# Mutational analysis of a nanobody designed against a bacterial bAvd-like protein

The target was a bacterial bAvd-like domain-containing protein, and the sequence used may represent a single domain of it. The binding site lay on a helical surface that mixed nonpolar side chains with polar and acidic ones. The binder was a 120-residue nanobody (VHH). All structures and effects described here are computational predictions, and none was measured in the laboratory.

Target sequence: MSLDKLQVYTKTSDYMCWLFPITTAFPKAQRFVLAQRIENTVLSIIECIIESNASRQKVPLIRQALTKLEVLQVLMRFAKDQRFVSLKQYEISSQRLAEIGRLLGGWMRQARQHESRSNPHAQSKPLGGQFGNPG

Starting nanobody sequence: QVQLVETGGGLVQAGGSLRLSCAASGNILRIFMAGWFRQAPGKQRELVAAINIVGSVYYADSVKGRFTISRDNTKGSVYLQMNSLKPEDTAVYYCAAWVRLSRGGFQLYWGRGTQVTVSS

Predicted structure:
């Protein structure tokens, strides 16, 4: 699929564009420590998304992106606690990252379903699902 | 070694136009995000415009409708078309980019800047 039509890609790229002026405004000492970590984490998520789009085995790469997203949420909370971002900026970030997380989760479910349908004629309807049954 | 080089600055009358170019050299796979910052004497550096890898753009309010950022992914170049220039646009303009290195990783690079002077 073309990257410009992949919603999780465009939303993550737009998040980075929104983030760019915020981390650049961090105090100089914190730009080389916290700002760089935040920026590199977002770039790593974007890279995982690009690789997943080009891969037949998407689930491990999407899982990597989800793990990095959790790290990013922690880093943004720390930036808010240290007052390098405002409460309003933190709320916007949380809303955007939550949307990205939902898109990654949906993509992973879709990728798992595609891998399990290697043969349409197979009687591969397994017993209850992992997510819906253990309740 | 990766370097960003700005060109296109200069002196222009108010109402005039300039086009800034930012060329990346060295061992680069891809610019993931790039932007133009400016700094006037005695002021803090500010983001003017940015463009991400899918072409989505951001503009500072002070330049919306007058400036246009664009990129050429084939050449690894980033451009800033500046129209209807005002004396308050006078500053050193810096290109900045997050760049994917050929040997792996991401690195933020800054250009050395190009002077833009808008006379009244």
């Amino acid at each position: 699929m073309s990257l410009d039509k992949l919603q999780v890609y465009t939303k993550t790229s737009d998040y980075m564009c929104w983030l760019f002026p915020i981390t650049t405004a961090f105090p100089k000492a914190q730009r080389f420590v916290l700002a760089q970590r935040i920026e590199n984490t977002v770039l790593s998520i974007i890279e995982c998304i690009i690789e997943s789009n080009a891969s037949r085995q998407k689930v491990p790469l999407i899982r990597q992106a989800l793990t990095k997203l959790e790290v990013l949420q922690v880093l943004m909370r720390f930036a808010k606690d240290q007052r390098f971002v405002s409460l309003k900026q933190y709320e916007i970030s949380s809303q955007r990252l939550a949307e990205i997380g939902r898109l990654l989760g949906g993509w992973m479910r879709q990728a798992r379903q595609h891998e399990s349908r290697s043969n349409p004629h197979a009687q591969s309807k397994p017993l209850g699902g992992q997510f819906g049954n253990p309740g | 070694q990766v370097q960003l080089v700005e060109t296109g600055g200069g002196l222009v009358q108010a109402g005039g136009s300039l086009r800034l170019s930012c060329a990346a050299s060295g061992n680069i796979l891809r610019i993931f995000m790039a932007g133009w910052f400016r700094q006037a004497p005695g002021k803090q550096r500010e983001l003017v415009a940015a463009i991400n890898i899918v072409g989505s753009v951001y503009y500072a309010d002070s330049v919306k409708g007058r400036f246009t950022i664009s990129r050429d992914n084939t050449k690894g170049s980033v451009y800033l078309q500046m129209n209807s220039l005002k004396p308050e646009d006078t500053a050193v303009y810096y290109c900045a980019a997050w760049v994917r290195l050929s040997r792996g990783g991401f690195q933020l690079y800054w250009g050395r800047g190009t002077q833009v002077t808008v006379s009244s």

Residues were numbered sequentially along each chain, without an antibody numbering scheme. Each variant was built on, and compared with, the best design so far, termed the reference, which was initially the starting nanobody.

## 1. N52H + F106R

Carrying N52H + F106R, the binder was predicted to interact with the target far more weakly than the reference did. Its Asn52 (CDR2) had rested against target Ser13, and its Phe106 (CDR3) against target Leu43 and Glu47. The variant could not be placed reliably. A bulkier histidine or a charge beside the leucine may have been responsible, but the two were not separated.

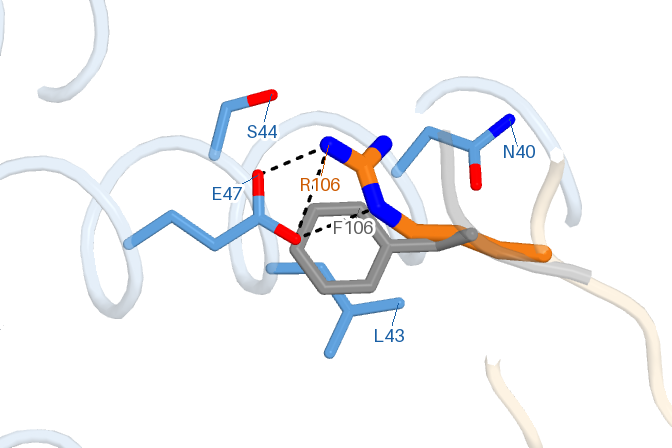
F106R is shown near target Asn40, Leu43, Ser44 and Glu47, with the old side chain in gray, the new one in orange and target residues in blue. Here and below, any dashes link polar atoms that lie close in one sampled model; only those that persist from model to model count as bonds in the text.

## 2. F106W

Where F106W was made, predicted affinity fell. Tryptophan preserved aromatic character, yet no dependable binding mode emerged. Its larger ring system may have fitted less well than phenylalanine against target Leu43 and Glu47.

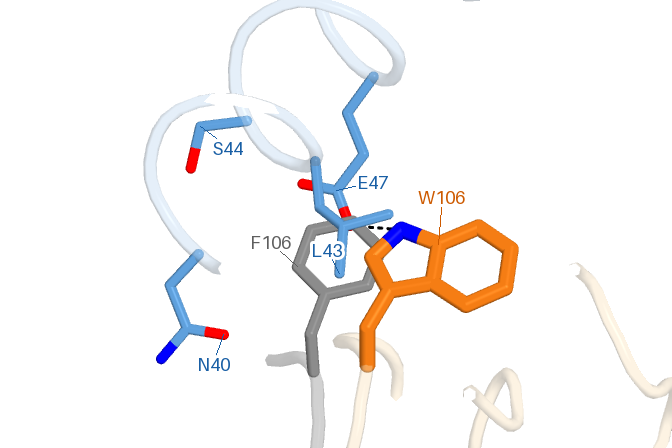
F106W is shown with target Asn40, Leu43, Ser44 and Glu47.

## 3. R30K + F32I

In the predictions, R30K + F32I appeared to compromise binding. Within CDR1, Arg30 had only grazed target Ile50, whereas Phe32 had covered target Leu43, Ile46 and Ile50. The variant's position was uncertain. Losing the broad aromatic ring seemed the likelier cause, although neither mutation was isolated.

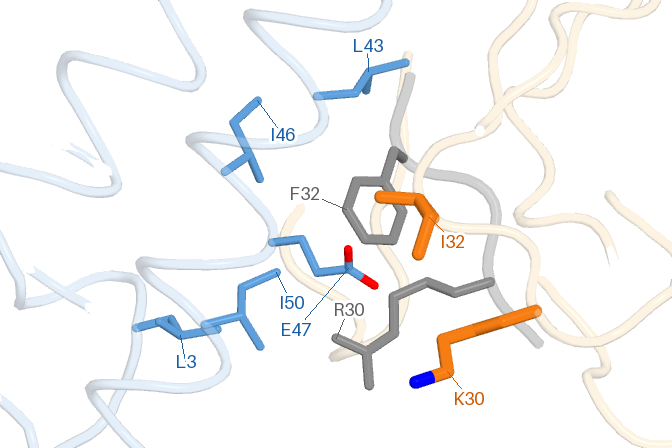
R30K + F32I is shown with target Leu3, Leu43, Ile46, Glu47 and Ile50.

## 4. W98L

With W98L, the binder was expected to bind much less avidly. Its Trp98 (CDR3) had lain against target Met16, Phe20, Glu39 and Leu43, bridging two helical segments. Leucine gave no trustworthy complex, suggesting that a smaller aliphatic side chain could not span this surface.

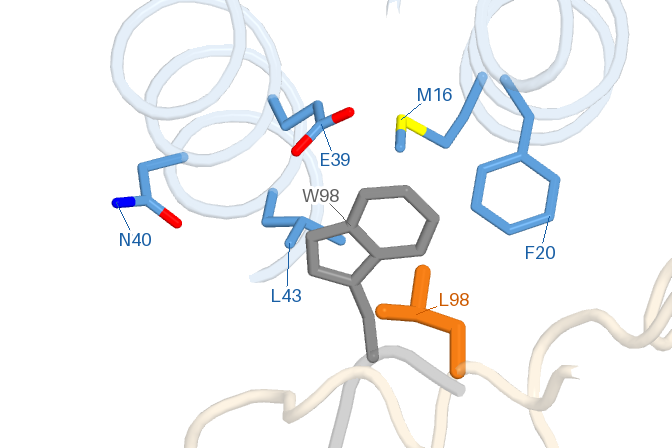
W98L is shown with target Met16, Phe20, Glu39, Asn40 and Leu43.

## 5. S56N + F106Y

Carrying S56N + F106Y, the binder formed a weaker modelled interaction than the reference. Its Ser56 (CDR2) had made only marginal contact with target Asp14, and tyrosine added a hydroxyl to the ring that had met target Leu43 and Glu47. Without a reliable structure, the loss could not be assigned to either mutation.

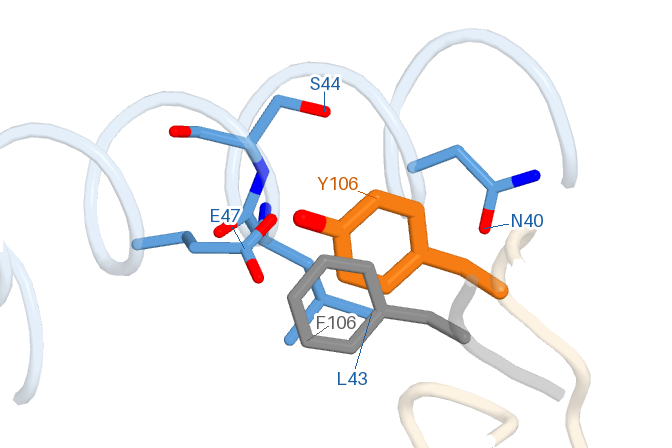
F106Y, overlaid on the reference pose, is shown with target Asn40, Leu43, Ser44 and Glu47.

## 6. R100G

Where R100G was made, computed affinity dropped sharply. The binder's Arg100 (CDR3) had formed a salt bridge with target Glu47, and the variant found no well-defined position. Glycine removed the positive charge and may also have loosened the loop.

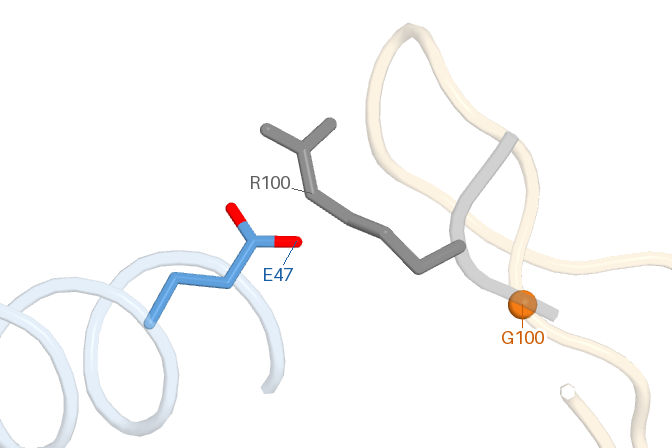
R100G is shown with target Glu47.

## 7. F32Y

According to the calculations, F32Y appeared to be neutral. The binder's Tyr32 still lay against target Leu43 and gave up packing on Ile46 and Ile50 for packing and a hydrogen bond with Glu47. Elsewhere, binder Phe106 gained a backbone hydrogen bond to target Gln36 and contact with Asn40, and binder Leu108 replaced Phe37 against target Thr24. Gains and losses apparently balanced, and the reference was retained.

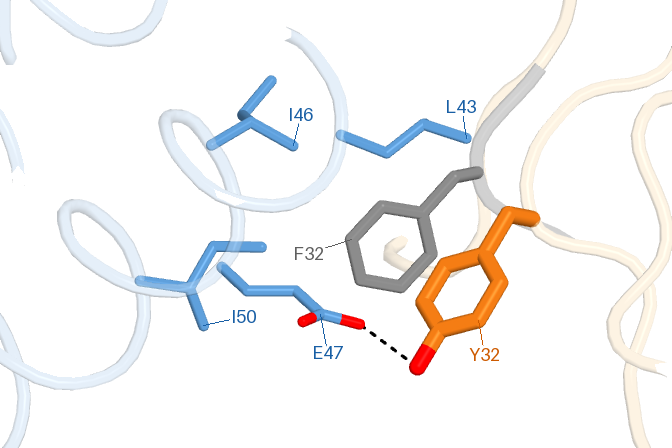
F32Y is shown with target Leu43, Ile46, Glu47 and Ile50.

## 8. I53L + W98N

With I53L + W98N, the binder was predicted to hold the target far less tightly, and its orientation was unresolved. Leucine was a conservative replacement for Ile53 (CDR2), which had leaned on target Tyr9. Asparagine stripped the ring from position 98, which was plausibly the greater cost given the result of W98L.

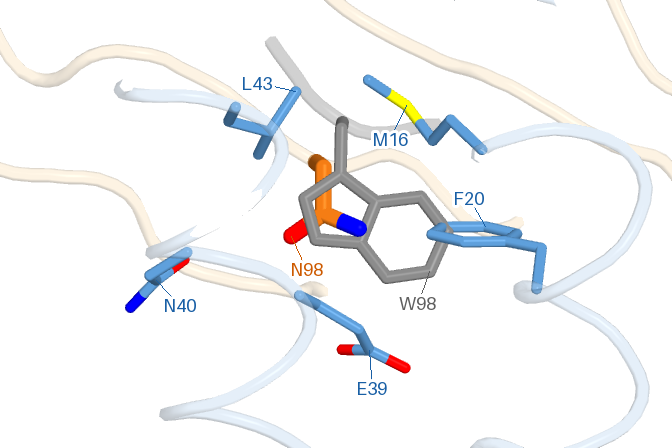
W98N is shown with target Met16, Phe20, Glu39, Asn40 and Leu43.

## 9. M33R + F106I

Carrying M33R + F106I, the binder had a much weaker predicted interaction than the reference. Its Met33 (CDR1) had nestled against target Met16, Cys17 and Phe20, a nonpolar patch unlikely to welcome a charge. Isoleucine also removed the ring beside target Leu43. No credible complex was obtained, and either mutation could have contributed.

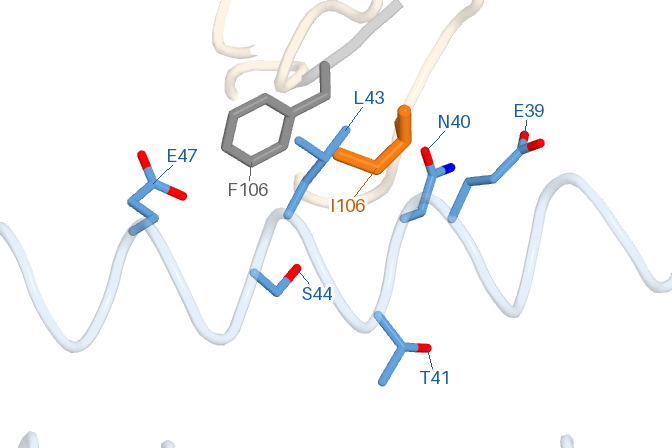
F106I, overlaid on the reference pose, is shown with target Glu39, Asn40, Thr41, Leu43, Ser44 and Glu47.

## 10. V54E

Where V54E was made, modelled affinity declined steeply. The binder's Val54 (CDR2) had sat against target Tyr9, and the variant could not be positioned with confidence. A carboxylate was probably costly to desolvate next to the aromatic ring.

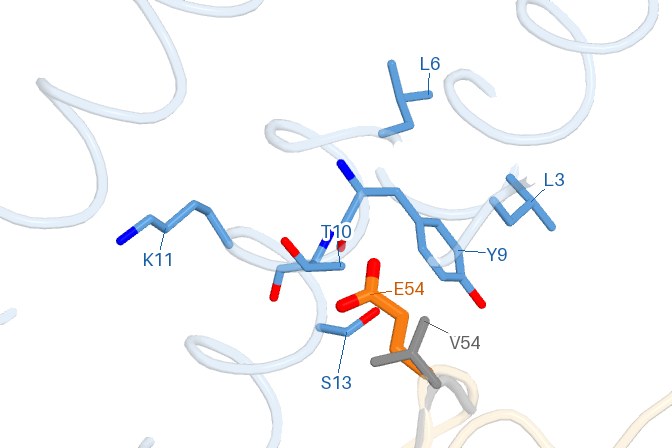
V54E, overlaid on the reference pose, is shown with target Leu3, Leu6, Tyr9, Thr10, Lys11 and Ser13.

## 11. R100S

In the predictions, R100S appeared to compromise binding severely, leaving no convincing complex. Serine was polar but short and uncharged, so it could not replace the salt bridge to target Glu47. This suggested that glycine's flexibility had not been the main problem in R100G.

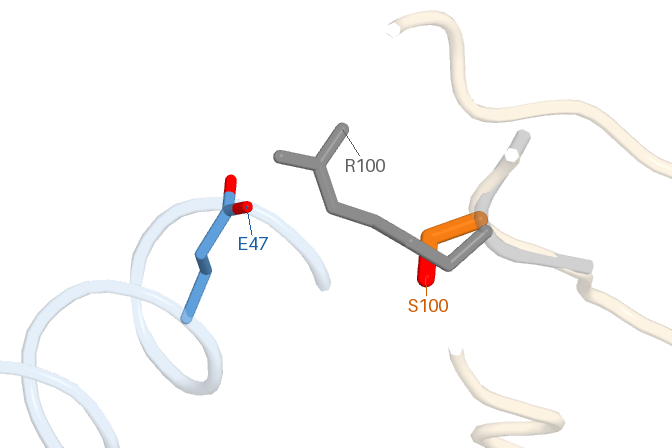
R100S, overlaid on the reference pose, is shown with target Glu47.

## 12. M33F + F106A

With M33F + F106A, the binder was expected to bind far less avidly. Phenylalanine kept position 33 hydrophobic opposite target Met16, Cys17 and Phe20, while alanine left only a methyl group facing target Leu43 and Glu47. The placement was unreliable, and this variant alone could not apportion the loss.

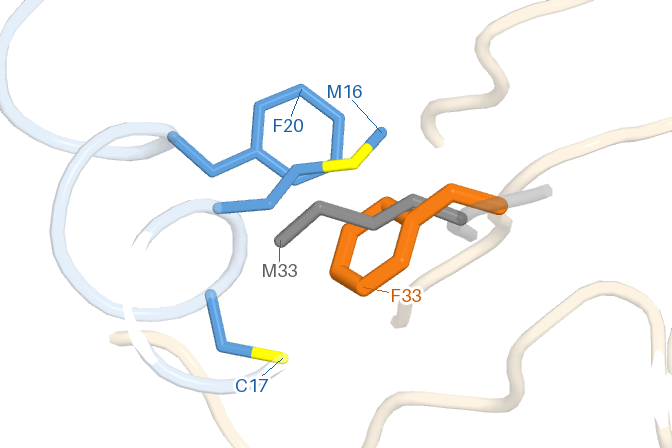
M33F is shown with target Met16, Cys17 and Phe20.

## 13. R100F

Carrying R100F, the binder was computed to interact far more weakly than the reference, with no settled orientation. Phenylalanine supplied bulk but no charge to pair with target Glu47, implying that size could not substitute for the salt bridge.

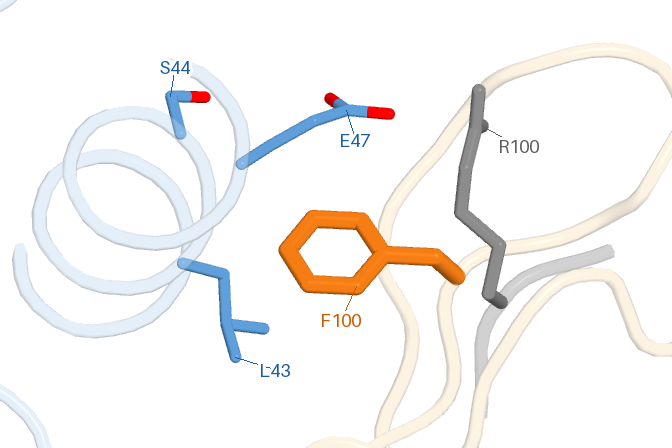
R100F, overlaid on the reference pose, is shown with target Leu43, Ser44 and Glu47.

## 14. A50D

Where A50D was made, predicted affinity fell markedly. The binder's Ala50 (CDR2) had only brushed target Cys17, so lost contact explained little. The variant yielded no reliable model, but aspartate may have forced a charge into a confined, nonpolar part of the interface.

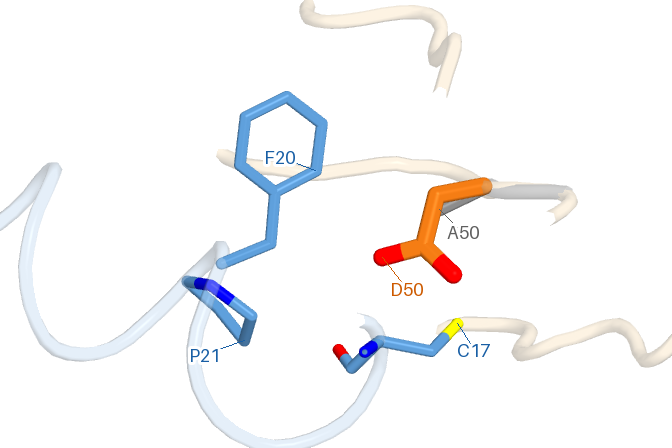
A50D, overlaid on the reference pose, is shown with target Cys17, Phe20 and Pro21.

## 15. G35P + R100W

According to the calculations, G35P + R100W appeared to impair binding greatly, and the complex was poorly defined. The binder's Gly35 (CDR1) had lain at the edge of contact with target Phe20, and proline may have distorted its backbone. Tryptophan again removed the charge facing target Glu47, which by itself could have accounted for the loss.

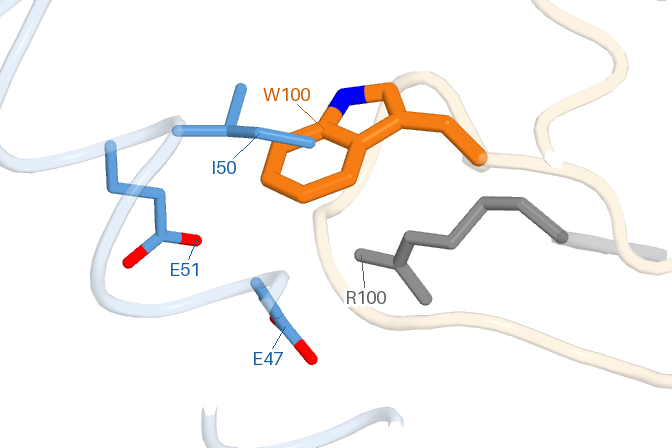
R100W is shown with target Glu47, Ile50 and Glu51.

## 16. M33F

With M33F, the binder was predicted to bind much more avidly, and this variant became the reference. Its Phe33 kept methionine's contacts with target Met16, Cys17 and Phe20 and also reached Leu43, probably filling the space between the helices more completely.

Elsewhere, binder Phe32 gained contact with target Glu47, binder Leu47 met target Cys17, and binder Asn52 formed a hydrogen bond to target Tyr9. Binder Phe37, Val54 and Phe106 lost packing against target Thr24, Tyr9 and Glu47, respectively. The result pointed to F106A as the source of the loss in variant 12.

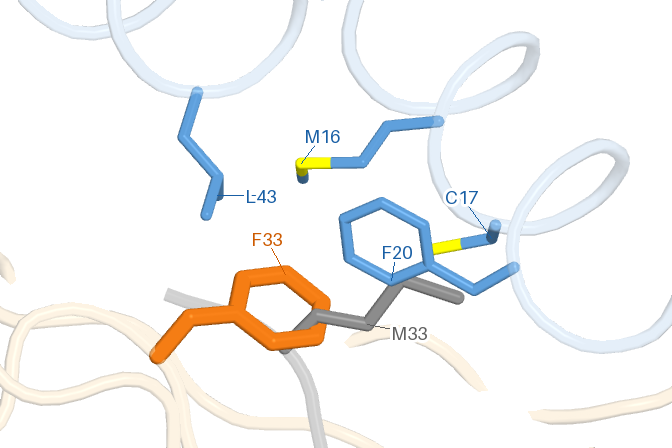
M33F is shown with target Met16, Cys17, Phe20 and Leu43.

## 17. F32L

Carrying F32L, the binder formed a far weaker modelled interaction than the new reference. Its Phe32 had packed against target Leu43, Ile46 and Glu47, whereas Leu32 merely skimmed target Leu43 and Ile50. A hydrogen bond from binder Ser56 to target Tyr9 also disappeared. Together with the isoleucine and tyrosine variants, this suggested that position 32 needed the reach of an aromatic ring.

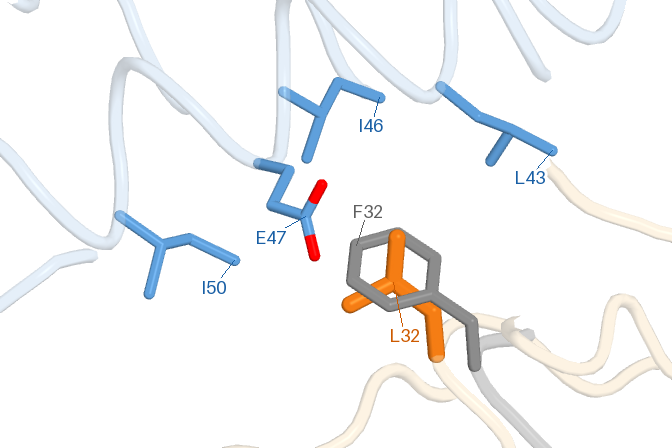
F32L is shown with target Leu43, Ile46, Glu47 and Ile50.

## 18. N52S + W98Y

Where N52S + W98Y was made, predicted affinity rose, and this variant became the reference. Binder Asn52 had hydrogen-bonded to target Tyr9, whereas Ser52 rested against target Ser13. Binder Trp98 had contacted target Phe20 and Leu43, whereas Tyr98 packed against Met16, Glu39 and Leu43 and hydrogen-bonded to Glu39.

The nanobody also shifted on the target. Its Phe37 regained target Thr24, its Leu47 moved from target Cys17 to Phe20, and its Ile53 met target Tyr9, from which Ser56 withdrew. Unlike leucine or asparagine, tyrosine kept a ring at position 98, and its hydroxyl suited the acidic neighbor. Neither mutation was tried alone, however, so the gain belonged to the pair.

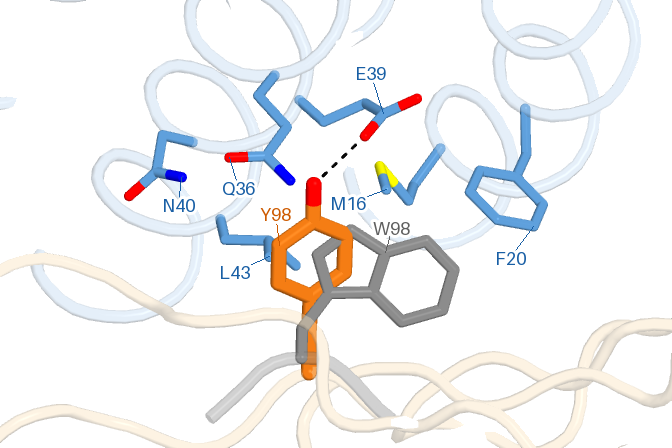
W98Y is shown with target Met16, Phe20, Gln36, Glu39, Asn40 and Leu43.

## Final design and requirements of the site

The best design carried M33F + N52S + W98Y. It was predicted to bind far better than the starting nanobody, with a confidently modelled interface.

Final nanobody sequence: QVQLVETGGGLVQAGGSLRLSCAASGNILRIFFAGWFRQAPGKQRELVAAISIVGSVYYADSVKGRFTISRDNTKGSVYLQMNSLKPEDTAVYYCAAYVRLSRGGFQLYWGRGTQVTVSS

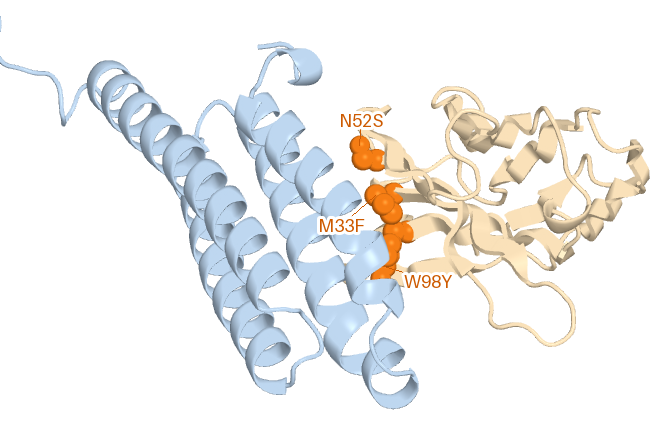
The final complex is shown with the target in pale blue, the binder in pale orange and side chains that differ from the start as orange spheres.

The predictions favored aromatic side chains across the center of the site. Binder position 33 did best with phenylalanine against target Met16, Cys17 and Phe20. Position 98 suited tryptophan or, alongside Ser52, a tyrosine bonded to target Glu39. Position 32 accepted phenylalanine or tyrosine near target Leu43, Ile46, Glu47 and Ile50. Position 106 favored phenylalanine against target Asn40, Leu43, Ser44 and Glu47, although only tryptophan was tried there as a lone mutation.

The models also favored a positive charge, supplied by binder Arg100, opposite target Glu47, and nonpolar residues at binder positions 53 and 54 against target Tyr9. Binder Phe37, Leu47 and Tyr58 completed the cover over target Phe20, Pro21 and Thr24. The predictions argued against aliphatic replacements for the rings at binder positions 32 and 98, against shrinking or enlarging Phe106, against removing the charge at position 100, and against acidic residues at positions 50 and 54.